Researcher: The target is a bacterial bifunctional deaminase-reductase C-terminal domain-containing protein. How does the starting minibinder sit on it?

Target sequence: MGKVVSALSMSLDGFVADEHDGVAELIGWYQNGDVEITSADPRWTFHVTEASAVFLRAALAGVGALICGRRLFDLTNGWNGRHPAGCSIFVVSHSLPTGWPRDDVPVTFYPDAMAALDAAQAEAGDKTVAVSTPTITRQYLDAGLLDELTVSLVPVLLGEGTRFFGSLTVAPIRLTGPEVIEGRGVTHLTYRVLR

Starting design: MEEAREKIRAVLRLLQENPEGNLNERERQLREVISEVLGGPPSESIMVLVGFRFLAKVEPGDEEALEEAVDEILEIVEEELEEQEEEEQ

Structure prediction before any mutation:
């Protein structure tokens, strides 16, 4: 059974977006190098340094399922079923959005994070289950179900915004690592979560 | 669309003239223009793709690169409009 991982770009002071949902200060590393990496959706073509390419290729190739929350689903319209990782999307939501489900789109809905994880793990097999939402990440951390945490750390202070890590009910949670890949304008830090 | 093009160009020209300026402020300015075109807030995935176009280097004085970035951003927005119309059908 594959790993359950969460990976996001983050400011040094712990934010994944500013107070206006702005992310431009955090995503420059996806486009600041000469190595082209294509994805499942050609609109998501990256140009990264060789160091970040090592990280990004492994991340994209290894993912067999994506879990996100309802808010991220609403904000992205489910990537219109074309997530760059090329995998099915498992949405945690208590209700179906208007116009869903859609038969020809690999997006499914689950009433809670545990149901979503069960289904995502069954789909992914030995591949990685990726969690794209801070609130779901925190739920899996609190439940001891997250195996790996990657922070693509950008040297910026946002001051306010959406925290990657917030109110954990079982803190402290200890980590081992990190495995470090230093790119341009970003440091990719991968930690294993101790259980 | 012509008005939106002019507004997008103006924002990218500000970035071109001051590349060390506040990137999230430029992103917010683009979000406002794109919101007007879409008739509502753009998806965050659209805004990341838009960010990729203006964070792809636009050197001072390079008008061709500026216009290419403007064209690419508008293409992203037009594709989103087409997808919204298809979902309504």
């Amino acid at each position: 059974m594959g790993k359950v991982v969460s990976a996001l770009s983050m400011s040094l002071d712990g934010f994944v977006a500013d107070e206006h949902d702005g992310v431009a200060e955090l995503i420059g590393w996806y486009q600041n190098g000469d190595v082209e990496i294509t994805s499942a959706d050609p609109r998501w073509t990256f140009h990264v340094t060789e160091a970040s390419a090592v990280f990004l290729r492994a991340a994209l190739a290894g993912v067999g399922a994506l879990i996100c929350g309802r808010r991220l689903f609403d904000l992205t319209n489910g990537w219109n079923g074309r997530h760059p990782a090329g995998c099915s999307i498992f949405v945690v939501s208590h209700s179906l959005p208007t116009g869903w489900p859609r038969d020809d789109v690999p997006v499914t809905f689950y009433p809670d994070a545990m149901a979503a994880l069960d289904a995502a793990q069954a789909e992914a097999g030995d591949k990685t289950v990726a969690v794209s939402t801070p609130t779901i990440t925190r739920q899996y951390l609190d439940a001891g179900l997250l195996d790996e945490l990657t922070v693509s750390l950008v040297p910026v202070l946002l001051g306010e915004g959406t925290r990657f890590f917030g109110s954990l009910t079982v803190a402290p949670i200890r980590l081992t690592g990190p495995e470090v890949i230093e790119g341009r304008g970003v440091t990719h830090l991968t930690y294993r979560v101790l259980r | 669309m012509e008005e939106a093009r002019e507004k997008i160009r103006a924002v990218l020209r500000l970035l071109q003239e001051n590349p060390e300026g506040n990137l999230n402020e430029r992103e917010r300015q683009l979000r406002e223009v794109i919101s007007e075109v879409l008739g509502g807030p753009p998806s965050e995935s659209i805004m990341v793709l838009v960010g990729f176009r203006f964070l792809a280097k636009v050197e001072p004085g390079d008008e061709e690169a500026l216009e290419e970035a403007v064209d690419e951003i508008l293409e992203i927005v037009e594709e989103e409009l087409e997808e919204q119309e298809e979902e309504e059908q």

Modeller: All structures and binding effects here are predictions, not experimental findings. Binder helix 2 hydrogen-bonds to the target's Asp18 and its backbone from Gly22 to Glu25. Helix 3 lies against a largely nonpolar surface including target Ile27, Trp44, Phe46 and Leu75, while helix 4 forms salt bridges with target arginines.

Researcher: Take E44Q/S45K. Binder Glu44 contacts target Leu75, near the like-charged Asp21, and Ser45 rests on target Trp44 and Thr76.

Modeller: The variant is a poorer predicted binder. Gln44 removes one charge conflict, but Lys45 introduces another beside target Arg43, which may outweigh the relief. The parent sequence stays.

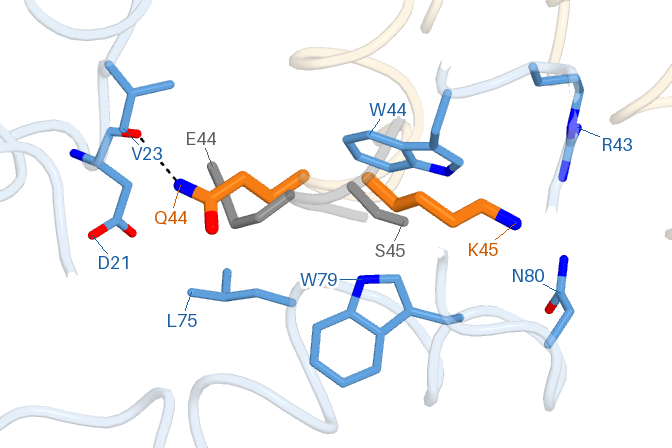
E44Q/S45K near target Asp21, Arg43, Trp44 and Leu75, with old side chains gray, new ones orange and target residues blue. Throughout, dashed lines are the polar contacts of just the one model drawn; only those that persist from model to model count as bonds in the text.

Researcher: What about R28T/R31M? Binder Arg28 leans on target His20, and Arg31 grazes His20 through Gly22.

Modeller: It is far less likely to bind, by the model, and has no reliable placement. Losing positive charge near this acidic target loop may matter, though such sparse contacts hardly explain the drop.

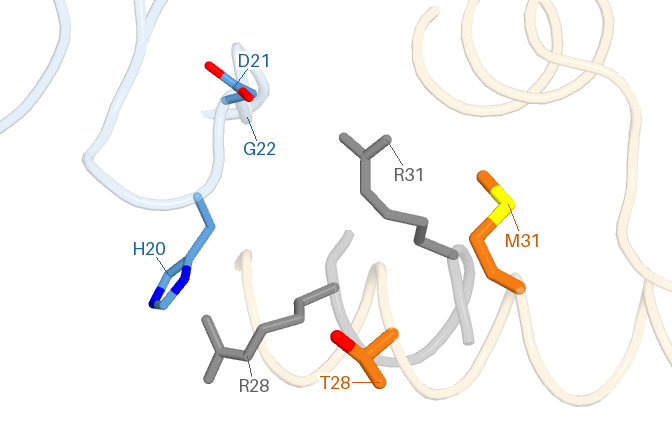
R28T/R31M beside target His20, Asp21 and Gly22.

Researcher: And E44M/S45V, replacing the binder's glutamate on target Leu75 and its serine on target Trp44 and Thr76?

Modeller: The predicted effect is strongly positive, and this becomes the parent sequence. Met44 keeps the backbone hydrogen bond to target Leu75, adds Thr76 and ends the repulsion with Asp21. Val45 also reaches target Trp79. Together they probably suit this patch by covering it with nonpolar side chains.

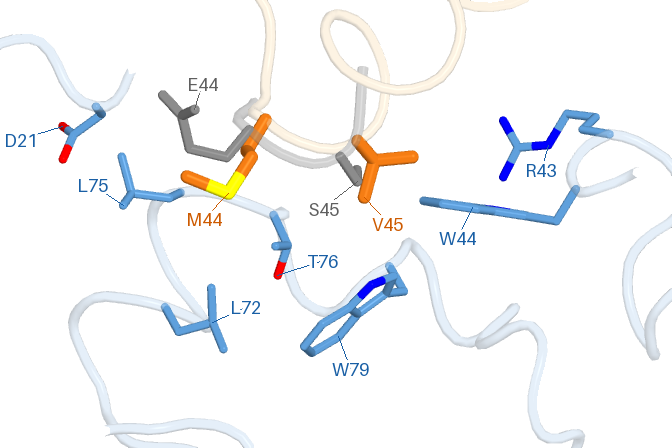
E44M/S45V among target Trp44, Leu75, Thr76 and Trp79.

Researcher: How does L49Y/F52M fare? Binder Leu49 touches target Arg43 and Trp44, while Phe52 spans target Ile27, Tyr30, Gln31, Trp44 and Phe46.

Modeller: It is expected to be a much weaker binder. Tyr49 hydrogen-bonds to target Asp41, but both it and binder Val45 lose Trp44, and Met52 loses Ile27. New polar contacts apparently cannot replace that packing. Neither edit is kept.

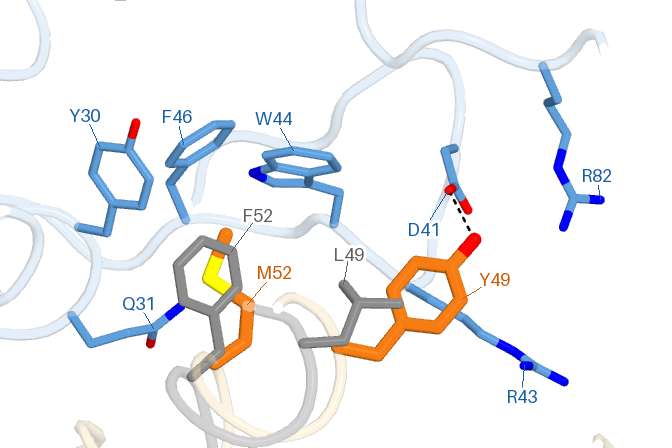
L49Y/F52M near target Tyr30, Asp41, Arg43, Trp44 and Phe46.

Researcher: Consider V45E/F52Y/E80D/E83G. Binder Val45 and Phe52 both touch the target's aromatic residues, Glu80 brushes target Asn80, and Glu83 pairs with target Arg82.

Modeller: These edits are predicted to diminish binding sharply, leaving no dependable pose. A charge against tryptophans, a hydroxyl among nonpolar residues or the loss of a salt bridge could each contribute.

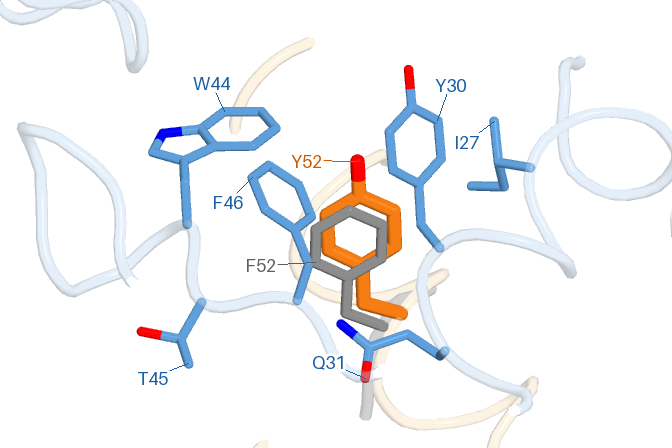
F52Y amid target Ile27, Tyr30, Trp44 and Phe46.

Researcher: What of L49F/L55A? Binder Leu49 lies on target Arg43 and Trp44, and Leu55 on target Ile27.

Modeller: This is a far poorer predicted binder. Phe49 retains both partners, but Ala55 has no lasting contact, and binder Asn24 loses target Gly22. Shortening residue 55 plausibly leaves Ile27 less covered, although the larger ring at 49 may share the blame.

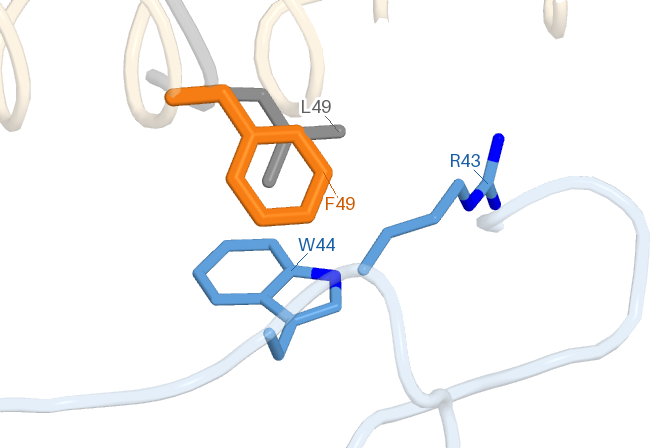
L49F against target Arg43 and Trp44.

Researcher: Then G51V/F52M? Binder Gly51 makes no stable contact, and Phe52 sits between target Ile27 and the aromatics.

Modeller: The pair is predicted to boost binding and joins the parent sequence. Val51 meets target Ala24 and Ile27, Met52 keeps Tyr30, Gln31, Trp44 and Phe46, and binder Arg53 bonds to the target's Arg43 backbone. Valine seems to cover the Ile27 that methionine gives up, a compensation missing when F52M came with L49Y.

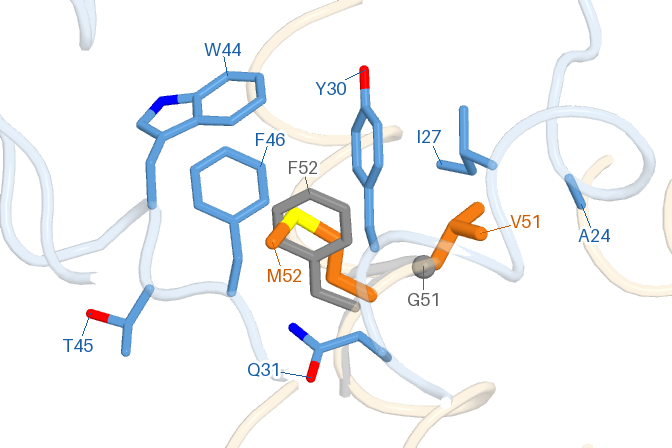
G51V/F52M near target Ala24, Ile27, Tyr30, Trp44 and Phe46.

Researcher: How about A4V/V45S? Binder Ala4 is off the interface, and Val45 contacts target Thr76 and Trp79.

Modeller: The predicted effect is strongly negative. Ser45 touches target Trp44 and bonds to the Thr76 backbone but loses Trp79. Since Val4 makes no steady contact, the likelier cause is trading nonpolar packing for a hydrogen bond.

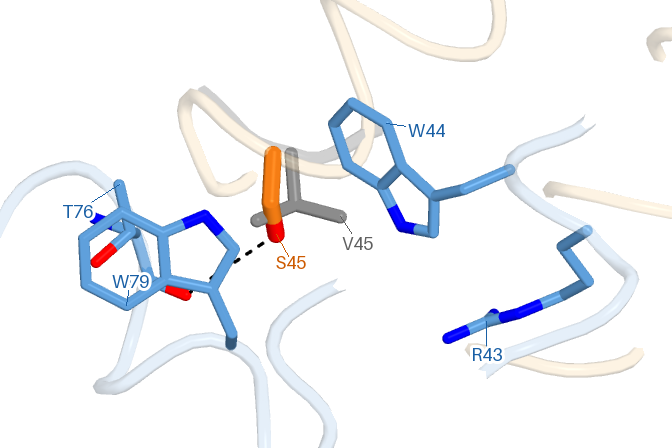
V45S beside target Trp44, Thr76 and Trp79.

Researcher: And E27K/V51A? Binder Glu27 hydrogen-bonds to the target backbone at Val23 and Ala24, while Val51 covers target Ala24 and Ile27.

Modeller: By the model, it is much less likely to bind. Both new residues only skim the target, and binder Leu23 and Asn24 lose hydrogen bonds too. Lysine cannot accept bonds from backbone NH groups as glutamate can, and alanine fills less space, so both edits may loosen the fit.

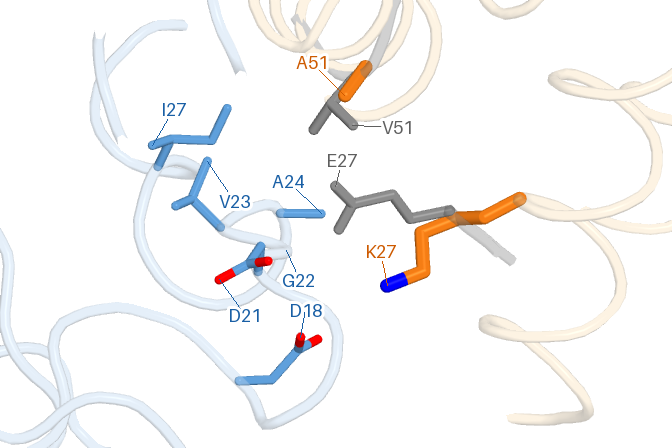
E27K/V51A near target Asp18, Val23, Ala24 and Ile27.

Researcher: Take L23K/N24H/L49E/M52D. Binder Leu23 rests on target Ala24 and Glu25, Asn24 bonds to target Asp18 and nearby backbone, and Leu49 and Met52 flank target Trp44.

Modeller: A far weaker binder is expected, with no trustworthy pose. Carboxylates are costly to bury against aromatic rings, and histidine may not reproduce asparagine's bonds, but the edits cannot be judged separately.

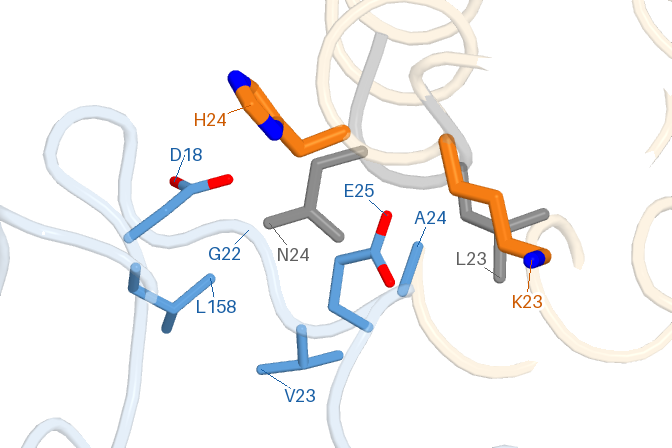
L23K/N24H near target Asp18, Gly22, Ala24 and Glu25.

Researcher: What happens with I46E/M52V? Binder Ile46 has no steady target partner, whereas Met52 reaches target Tyr30, Gln31, Trp44 and Phe46.

Modeller: Predicted binding diminishes greatly. Val52 retains only target Gln31, suggesting it is too short to reach the aromatics. Glu46 remains off the interface, though it might affect the binder's fold.

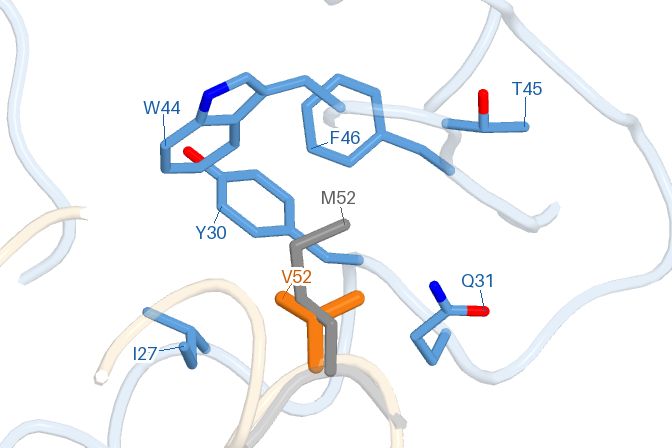
M52V facing target Tyr30, Gln31, Trp44 and Phe46.

Researcher: Consider I8V/L23R/A56G/E59R. Binder Leu23 contacts target Ala24 and Glu25, Ala56 touches target Gln31, and Ile8 and Glu59 lack steady target contacts.

Modeller: This is a better predicted binder, so all these edits enter the parent sequence. Arg23 preserves leucine's packing and backbone bond, Gly56 just brushes target Gln31, and Val8 and Arg59 gain no partners. Added positive charge might suit the acidic target surface nearby, but the contacts don't explain the gain.

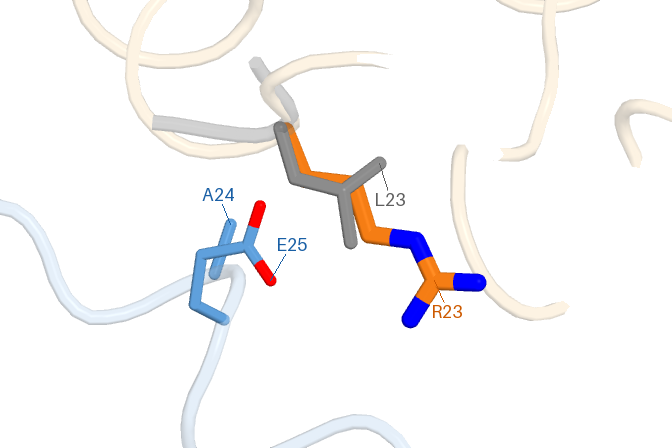
L23R beside target Ala24 and Glu25.

Researcher: And N22Q/N24D? Binder Asn22 grazes target Glu25, while Asn24 bonds to target Asp18 and the backbone of Gly22, Ala24 and Glu25.

Modeller: The predicted effect is negative, so the parent sequence stands. Gln22 changes little, but Asp24 loses those bonds and faces the target's negative Asp18 and Glu25. Binder Glu27 also ends up near Asp18. The site probably needs an amide, which both donates and accepts hydrogen bonds without adding charge.

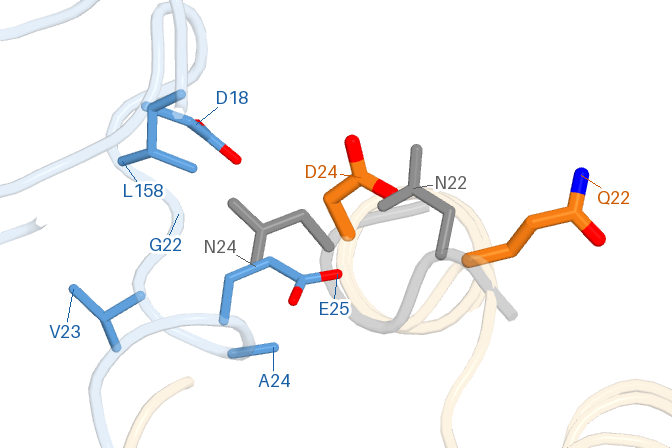
N22Q/N24D near target Asp18, Gly22, Ala24 and Glu25.

Researcher: What about R23S/L49M/V51R/E80Y? Binder Arg23 lies on target Ala24 and Glu25, Leu49 on Arg43 and Trp44, and Val51 on Ala24 and Ile27. Binder Glu80 has no lasting contact.

Modeller: It is a much poorer predicted binder, and its position is uncertain. Arginine is probably too bulky and polar for valine's niche, though the other edits may contribute.

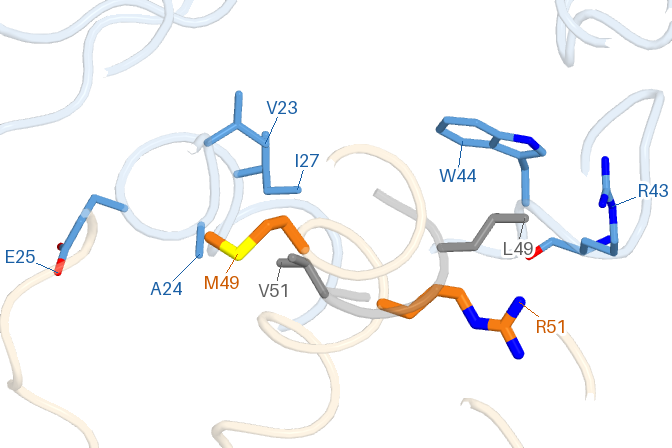
L49M/V51R laid onto the parent sequence's pose, near target Ala24, Ile27, Arg43 and Trp44.

Researcher: And V51K/L55K? Both binder residues touch target Ile27, with Val51 also on Ala24 and Leu55 on Gln31.

Modeller: The variant is expected to be a far weaker binder, without a credible pose. Lysines here would likely bury charge against a nonpolar surface.

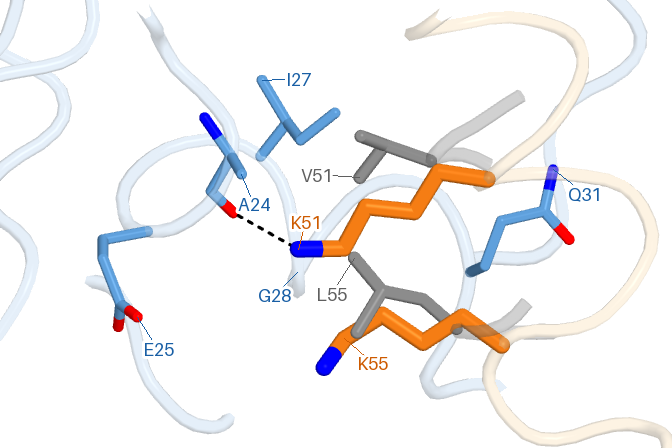
V51K/L55K near target Ala24, Ile27 and Gln31.

Researcher: Which design is best overall?

Modeller: The one carrying I8V/L23R/E44M/S45V/G51V/F52M/A56G/E59R. It is a far better predicted binder than the start, with a confidently modelled interface.

Final design: MEEAREKVRAVLRLLQENPEGNRNERERQLREVISEVLGGPPSMVIMVLVVMRFLGKVRPGDEEALEEAVDEILEIVEEELEEQEEEEQ

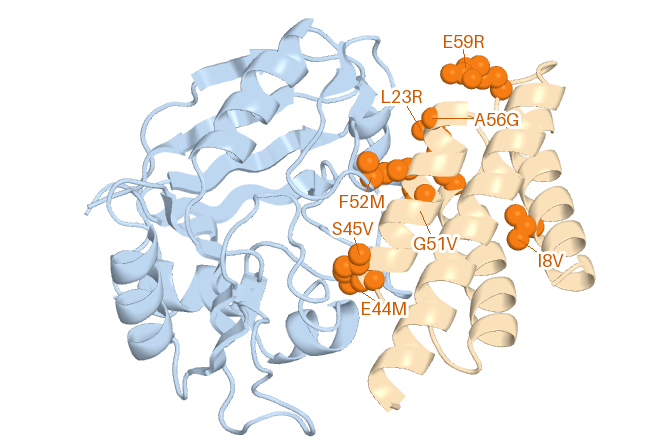
The final complex, with the target pale blue, the binder pale orange and side chains that differ from the start as orange spheres.

Researcher: So what does this target want from a binder?

Modeller: The predictions favor a nonpolar face on binder helix 3, though edits came in groups, so individual roles are inferred. That means methionine at 44 against target Leu72, Leu75 and Thr76, valine at 45 against Trp79, and Val48 and Leu49 over Trp44. Valine at 51 and leucine at 55 cover target Ile27, while a long side chain at 52, such as methionine, reaches Tyr30, Trp44 and Phe46.

On binder helix 2, they favor Asn24 and Glu27 bonding to the target backbone around Ala24, with the arginines at 28 and 31 retained. They disfavor charges on the nonpolar face, smaller residues at 45, 51, 52 or 55, rings at 49, and an acid at 24 facing target Asp18 and Glu25.